# Fitting a minibinder to a histidine phosphatase

The target is a histidine phosphatase family protein from Gammaproteobacteria, possibly one domain of a longer chain. The site is built mostly from loops, with basic residues and histidines flanked by aromatic rings and prolines.

Target sequence: MGSKQRVLYLVRHAKSSWKDPSLADRNRPLNDRGARNAPDMGRRLAAHGHVPGLIVTSPAKRALMTARAIAGELGIAEADIVVEDDLYFHGSLGMLRVLEQVDDRHGKVMIVGHNPTITHVLNDLADTGIHNMVTCAVAIVGLDMDSWSEVGETFGDLLGYGFPKGREDFSLKG

The starting minibinder, 80 residues long: MDLIDELLSLLPIELSEETREYLRKKAREFADQQIKELGITEEEFFEIMAKGEDEELEDNFRDDMGEQRPYFENRQKEKQ

Structure prediction before any mutation:
Amino acid sequence: MGSKQRVLYLVRHAKSSWKDPSLADRNRPLNDRGARNAPDMGRRLAAHGHVPGLIVTSPAKRALMTARAIAGELGIAEADIVVEDDLYFHGSLGMLRVLEQVDDRHGKVMIVGHNPTITHVLNDLADTGIHNMVTCAVAIVGLDMDSWSEVGETFGDLLGYGFPKGREDFSLKG
Amino acid sequence: MDLIDELLSLLPIELSEETREYLRKKAREFADQQIKELGITEEEFFEIMAKGEDEELEDNFRDDMGEQRPYFENRQKEKQ
């Protein structure tokens, strides 16, 4: 009885705006480039068959806007985007807590979050060679585990990596 | 003002002394990584940033430092 391969999509939110310094960090939105890059990344995910069953996002406005844009291109209803406070600067343990509690009916899950935590978690889960996830990058991780409750004890494989200026949509070859 | 402090001035955020010291280290790391990845000299990197010649690089810096700050500050609160 082998473990089932689950797929985790780690997404750093798209480029954000610094035009209004009076906004609390949680309320900073995407800038114009981020607003274009997020739906473009969603279209590229769709074109390569990367459609998660669940999207979980930080409550930060920039993360939620990124999640909504990607969901729109993937045909995922906004009502099916889950917001989790533990994704908002609560470190790797916060992100792992979120993942460990995901319903096991979901074989493919997307997390929209923040650096440095999202890069740290990526490299805790796989040997990637990725030093820093850029905004709107998507890392795709394969995890051989029976339950999301095992994620903190599972080491997997980087299946793909893509980012706005990348020409090789999720390909690992240079 | 040194070159790293000039980079940090791109953030429109008031920084405590403790947070500034943390971010100085992170800004140096950002600069070193960009110098390596772009194949430019240190002088070229700081000139690009000072003149605003690469809007994307400037935006990347703001987003990276802007996320390092709350990460650091929340970690400090959790230690108290």
């Amino acid at each position: 009885m082998g473990s089932k391969q689950r797929v985790l999509y780690l997404v750093r939110h798209a480029k954000s705006s610094w035009k209004d310094p009076s906004l609390a960090d949680r309320n900073r939105p995407l800038n114009d480039r981020g607003a274009r890059n997020a739906p473009d990344m969603g279209r590229r995910l769709a074109a390569h068959g990367h459609v998660p069953g669940l999207i979980v996002t930080s409550p930060a406005k920039r993360a939620l806007m990124t999640a909504r844009a990607i969901a729109g291109e993937l045909g995922i209803a906004e009502a099916d985007i889950v917001v989790e406070d533990d994704l908002y600067f609560h470190g790797s343990l916060g992100m792992l807590r979120v993942l460990e509690q995901v319903d096991d009916r979901h074989g493919k899950v997307m997390i929209v979050g923040h650096n440095p935590t999202i890069t740290h978690v990526l490299n805790d889960l796989a040997d990637t060679g990725i030093h820093n996830m850029v905004t709107c990058a998507v890392a795709i991780v394969g995890l051989d585990m029976d339950s999301w409750s095992e994620v903190g004890e599972t080491f997997g494989d980087l299946l793909g990596y893509g980012f706005p200026k990348g020409r090789e949509d999720f390909s690992l070859k240079g | 003002m040194d070159l790293i402090d000039e980079l940090l001035s791109l953030l429109p955020i008031e920084l405590s002394e403790e947070t500034r010291e943390y971010l100085r280290k992170k800004a140096r790391e950002f600069a070193d990584q960009q110098i390596k990845e772009l194949g430019i000299t240190e002088e070229e990197f700081f000139e690009i940033m000072a003149k605003g010649e690469d809007e994307e690089l400037e935006d990347n810096f703001r987003d990276d430092m802007g996320e390092q700050r709350p990460y650091f500050e929340n970690r400090q609160k959790e230690k108290q």

Every structure here is a prediction, and every verdict on binding is inferred from those models, with nothing measured. Each variant is built from and compared with the reference, the best design so far. Substitutions are always in the binder, and the partners they touch are on the target.

## Flanking rings and central histidines

Binder loop residue P12 rests against W18 and P21, while N74, on helix 4, hydrogen-bonds to the F89 backbone. What do P12M and N74V do? The variant ranks far lower. M12 only grazes P21, V74 trades the hydrogen bond for packing on F89, and binder D64 loses its salt bridge to R12. Any of these losses could contribute.

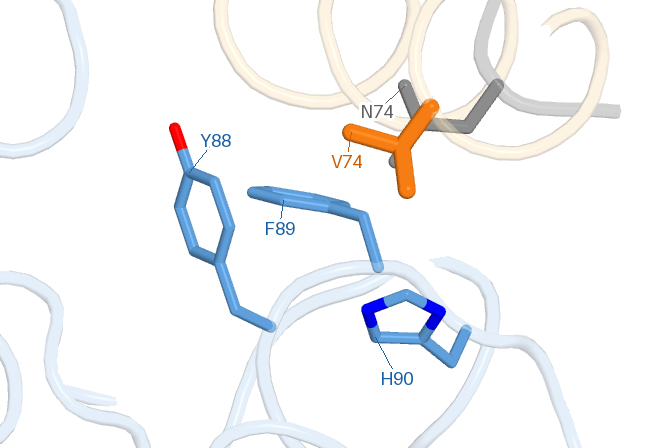
N74V beside target Y88, F89 and H90, with the old side chain gray, the new one orange and target residues blue. Here and below, any dashes link polar atoms that lie close in one sampled model; the text goes by what most predictions agree on, which may be fewer bonds.

On helix 4, E56 pairs with K165, while E67 forms salt bridges with target R12 and R62 and hydrogen-bonds to H13, H114 and the N115 backbone. How do E56V and E67Q fare? They are predicted to be severely damaging. No reliable binding pose emerges, plausibly because two charges that complement the site are gone.

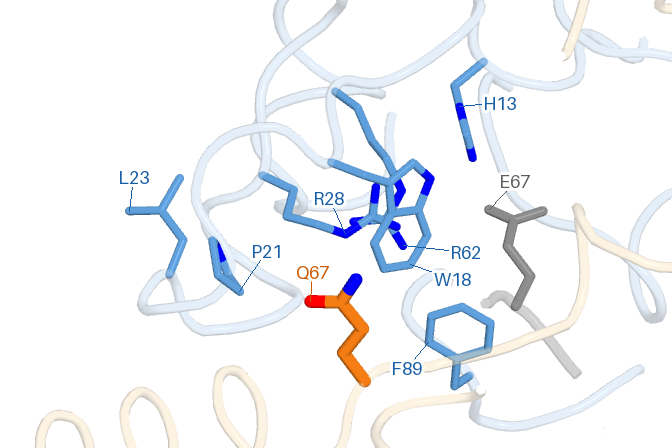
E67Q overlaid on the reference pose, near target H13, R28, R62 and F89.

The binder's loop also brushes W18 through I13. What if I13W accompanies N74V, which again alters the F89 backbone's partner? This variant ranks far lower and cannot be placed with confidence. Both variants containing N74V do poorly, but neither isolates it.

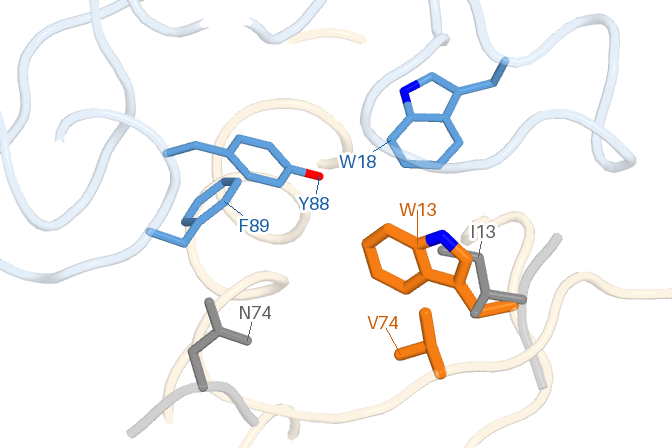
N74V and I13W overlaid on the reference pose, with target W18, Y88 and F89.

## The middle of helix 4

Binder D63 hydrogen-bonds with R12, S16 and W18 and touches T135, while G66 skims W18 and D25. What comes of D63Y and G66H? Predicted binding is much weaker, with no dependable pose. The rings may crowd a spot that suits small residues.

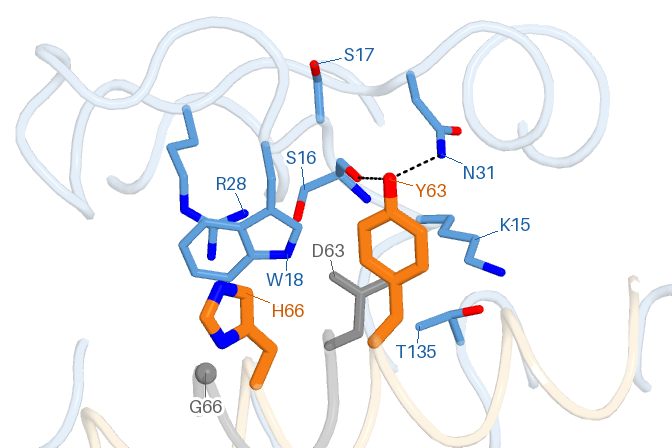
D63Y and G66H among target S16, W18, R28 and T135.

D59 lies against target K15, and P12 against W18 and P21. How does the design respond to P12V and D59Y? It ranks far lower. Y59 keeps K15 and adds hydrogen bonds to N31 and the S16 backbone, but V12 has no lasting contact and binder D64 loses its R12 salt bridge. The losses seem to outweigh the gains.

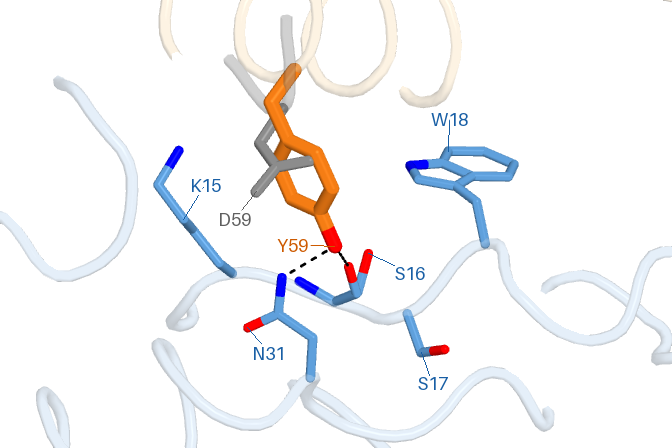
D59Y near target K15, S16 and N31.

N60 hydrogen-bonds to K15, and D64 pairs with R12. What happens with N60Q and D64W? The pair is predicted to be highly damaging, leaving the binder's position uncertain. A bulky indole replacing arginine's charged partner is one possible cause.

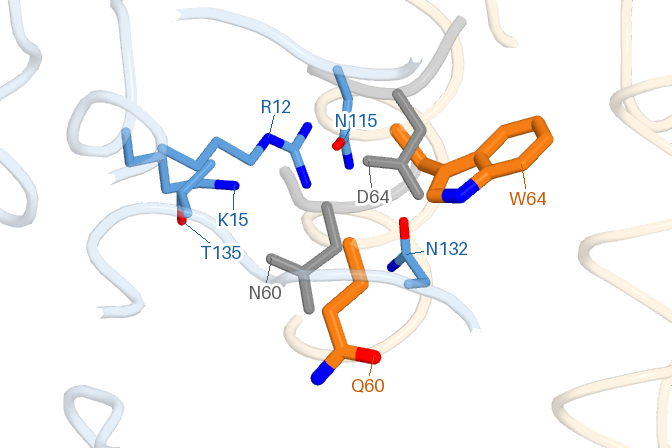
D64W and N60Q with target R12, K15 and T135.

What about a small residue opposite R12, through D64S, together with Q68R, where glutamine touches P116? The result ranks far below the reference. R68 still meets P116, but S64 hardly reaches R12, and binder E67 loses its hydrogen bond to H114. Removing an acid while adding a base probably suits this basic site poorly.

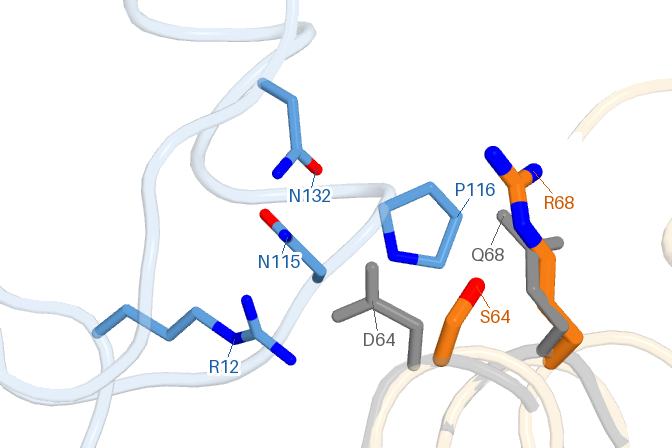
D64S and Q68R near target R12 and P116.

Binder R62 leans on W18, close to N60 and its hydrogen bond with K15. Where do N60E and R62L lead? The variant ranks higher and becomes the reference. E60 forms salt bridges with R12 and K15, packs against V134 and T135, and hydrogen-bonds to T135's side chain and backbone, while L62 stays on W18. A longer acid appears well matched to the two bases, and leucine covers the ring without positive charge, though their contributions cannot be separated.

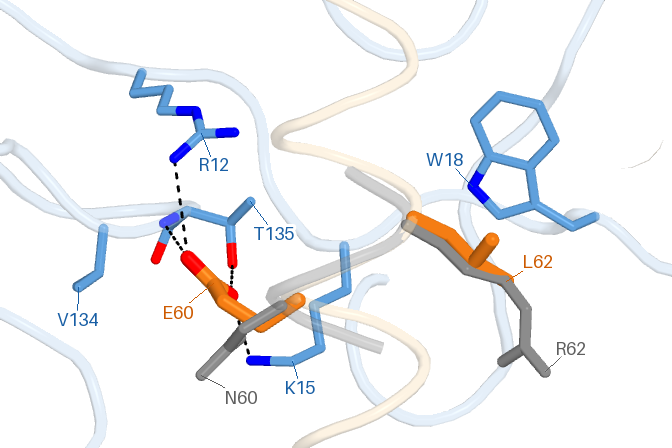
N60E and R62L with target R12, K15, W18, V134 and T135.

## Around target R12 and P116

E67 sits among R12, H13 and H114, and a helical turn later Y71 touches P116. What is the effect of E67Q and Y71W? The variant is predicted to bind much more weakly and has no convincing pose. Glutamine keeps glutamate's shape but not its charge, which may matter here, although the larger ring could also interfere.

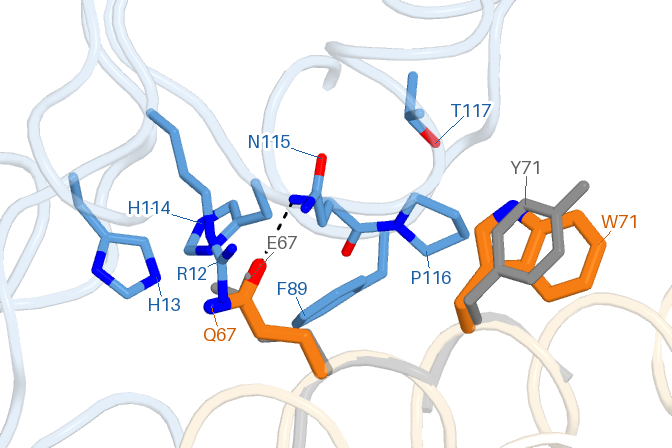
E67Q and Y71W near target R12, H13, F89, H114 and P116.

Binder E56 now touches target R33 as well as pairing with K165. What if E56S shortens it while E67S shortens the residue facing the histidines? The ranking falls steeply, and the models give no trustworthy placement. Serine probably lacks both the reach and the charge of these glutamates.

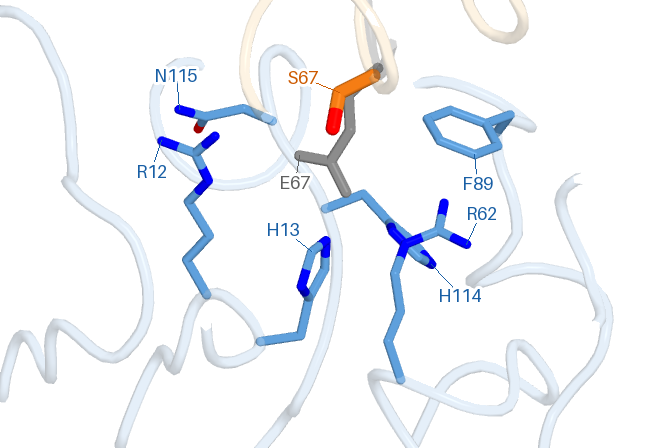
E67S amid target R12, H13, R62 and H114.

How do D64Q, at a salt bridge with R12, and Y71W, against P116, work together? They are predicted to be very damaging, again without a settled pose. The loss of an acid beside R12 is a plausible reason, but the tryptophan cannot be excluded.

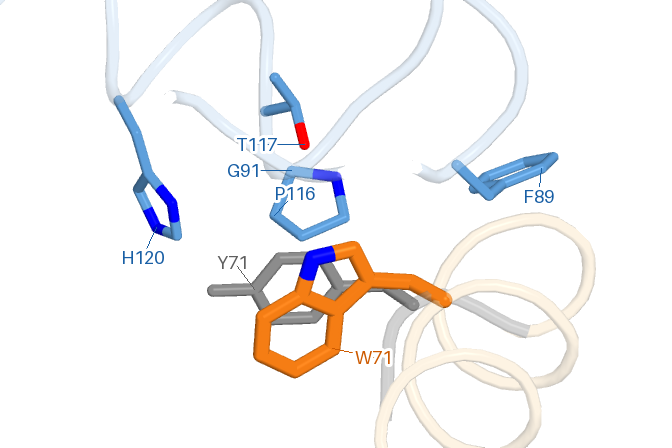
Y71W beside target F89, P116 and H120.

On helix 2, binder Q33 only just reaches N132, while Q68 on helix 4 rests on P116. What do Q33R and Q68W bring? The variant is predicted to bind more tightly, and both substitutions enter the reference. Binder R33 packs against N132, and W68 against P116, while E67 gains packing on N115 but loses its salt bridge to target R62. Arginine's reach may help, as may a broad aromatic face against proline.

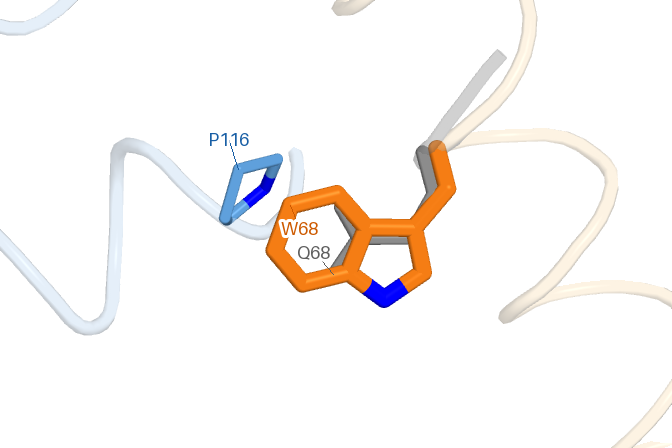
Q68W against target P116.

## Target W18 and the edges of the site

L62 covers W18, and D64 still pairs with R12. How do L62A and D64Q compare with the reference? They rank far lower. Both new side chains make only glancing contact, and binder L11 and R33 slip off W18 and N132, respectively. Contacts gained elsewhere apparently cannot replace the lost packing and charge pairing.

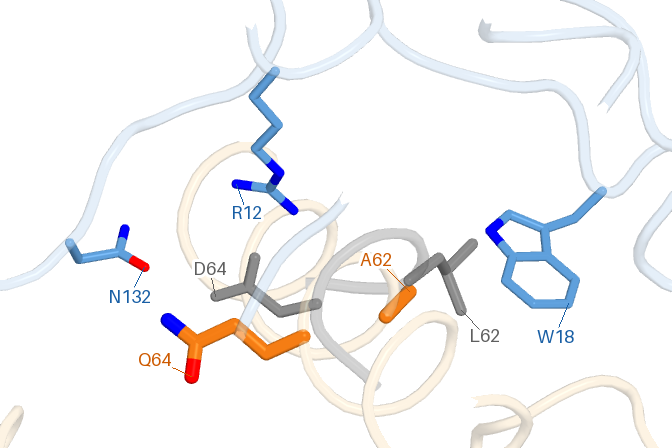
D64Q and L62A with target R12, W18 and N132.

Neither E6 on helix 1 nor R69 on helix 4 touches the target consistently. What follows from E6D and R69A? They are predicted to be tolerated, ranking about level, and the reference stays unchanged. The new residues also lack stable contacts, which likely explains the similar ranking.

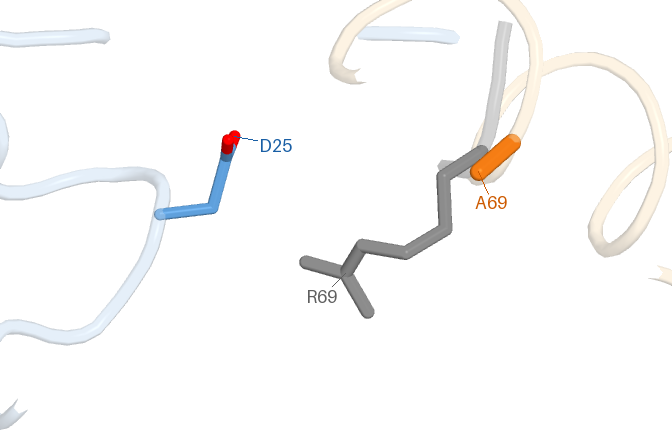
R69A with target D25.

Binder R33 meets N132, and D63 now hydrogen-bonds to S16, touches T135 and forms a salt bridge with R28. What results from the reversion R33Q plus D63F? Modelled binding is much weaker, with no clear pose. As with tyrosine, a ring at position 63 may fit badly in these polar surroundings, though the reversion could contribute.

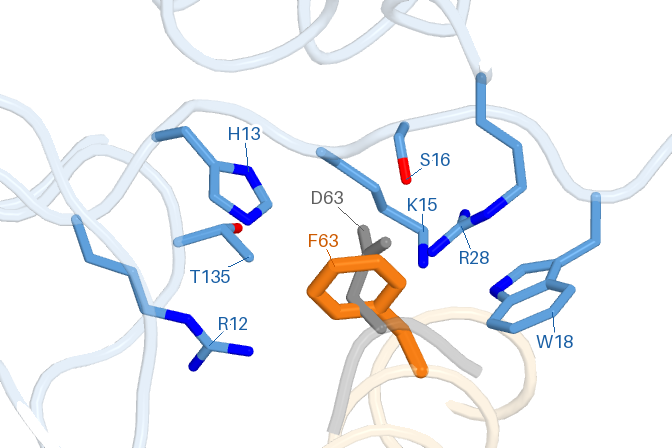
D63F among target S16, W18, R28 and T135.

D59 touches K15, hydrogen-bonds to N31 and pairs with target R33, while P70, farther along helix 4, lies on F89. What do D59E and P70V change? They are predicted to be advantageous, and both are kept. E59 retains the K15 contact and the salt bridge but not the N31 bond, and V70 reaches D25 as well as F89. These modest shifts do not clearly explain the gain, though removing a proline may steady the helix.

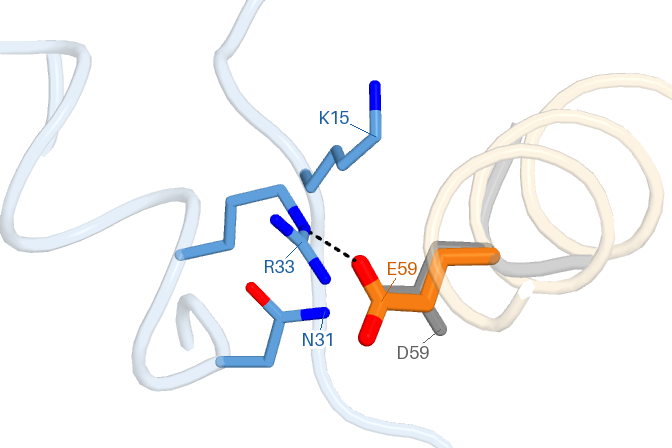
D59E near target K15, N31 and R33.

## The interface as a whole

The best design carries Q33R, D59E, N60E, R62L, Q68W and P70V. It ranks far higher than the start, and its interface is predicted with confidence.

Final sequence: MDLIDELLSLLPIELSEETREYLRKKAREFADRQIKELGITEEEFFEIMAKGEDEELEEEFLDDMGEWRVYFENRQKEKQ

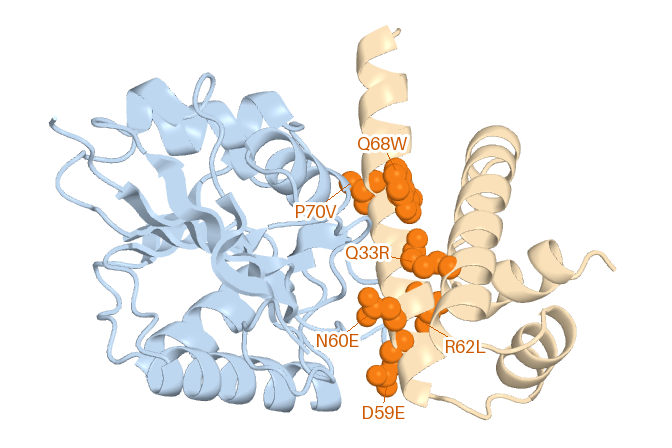
The final complex, with the target pale blue, the binder pale orange and side chains that differ from the start as orange spheres.

The predictions favor a helix with an acidic face. Binder E60, D64 and E67 converge on target R12, with E60 also reaching K15 and T135, and E67 the histidines. Binder D63 fits between target S16 and R28, E56 and E59 pair with target R33, and E56 also meets K165.

Around these acids, the models favor nonpolar packing: binder L11, P12, I13 and L62 on target W18, V70 and Y71 on F89, and the aromatic W68 and Y71 on P116. At the margins, binder N74 hydrogen-bonds to the F89 backbone, and the long binder R33 reaches N132.

The predictions argue against neutralizing positions 56, 64 or 67, placing a ring at 63, or giving up contact with W18. Variants containing N74V or Y71W also rank poorly. Because every variant changes two residues, these preferences are patterns across pairs, and no single substitution's effect is isolated.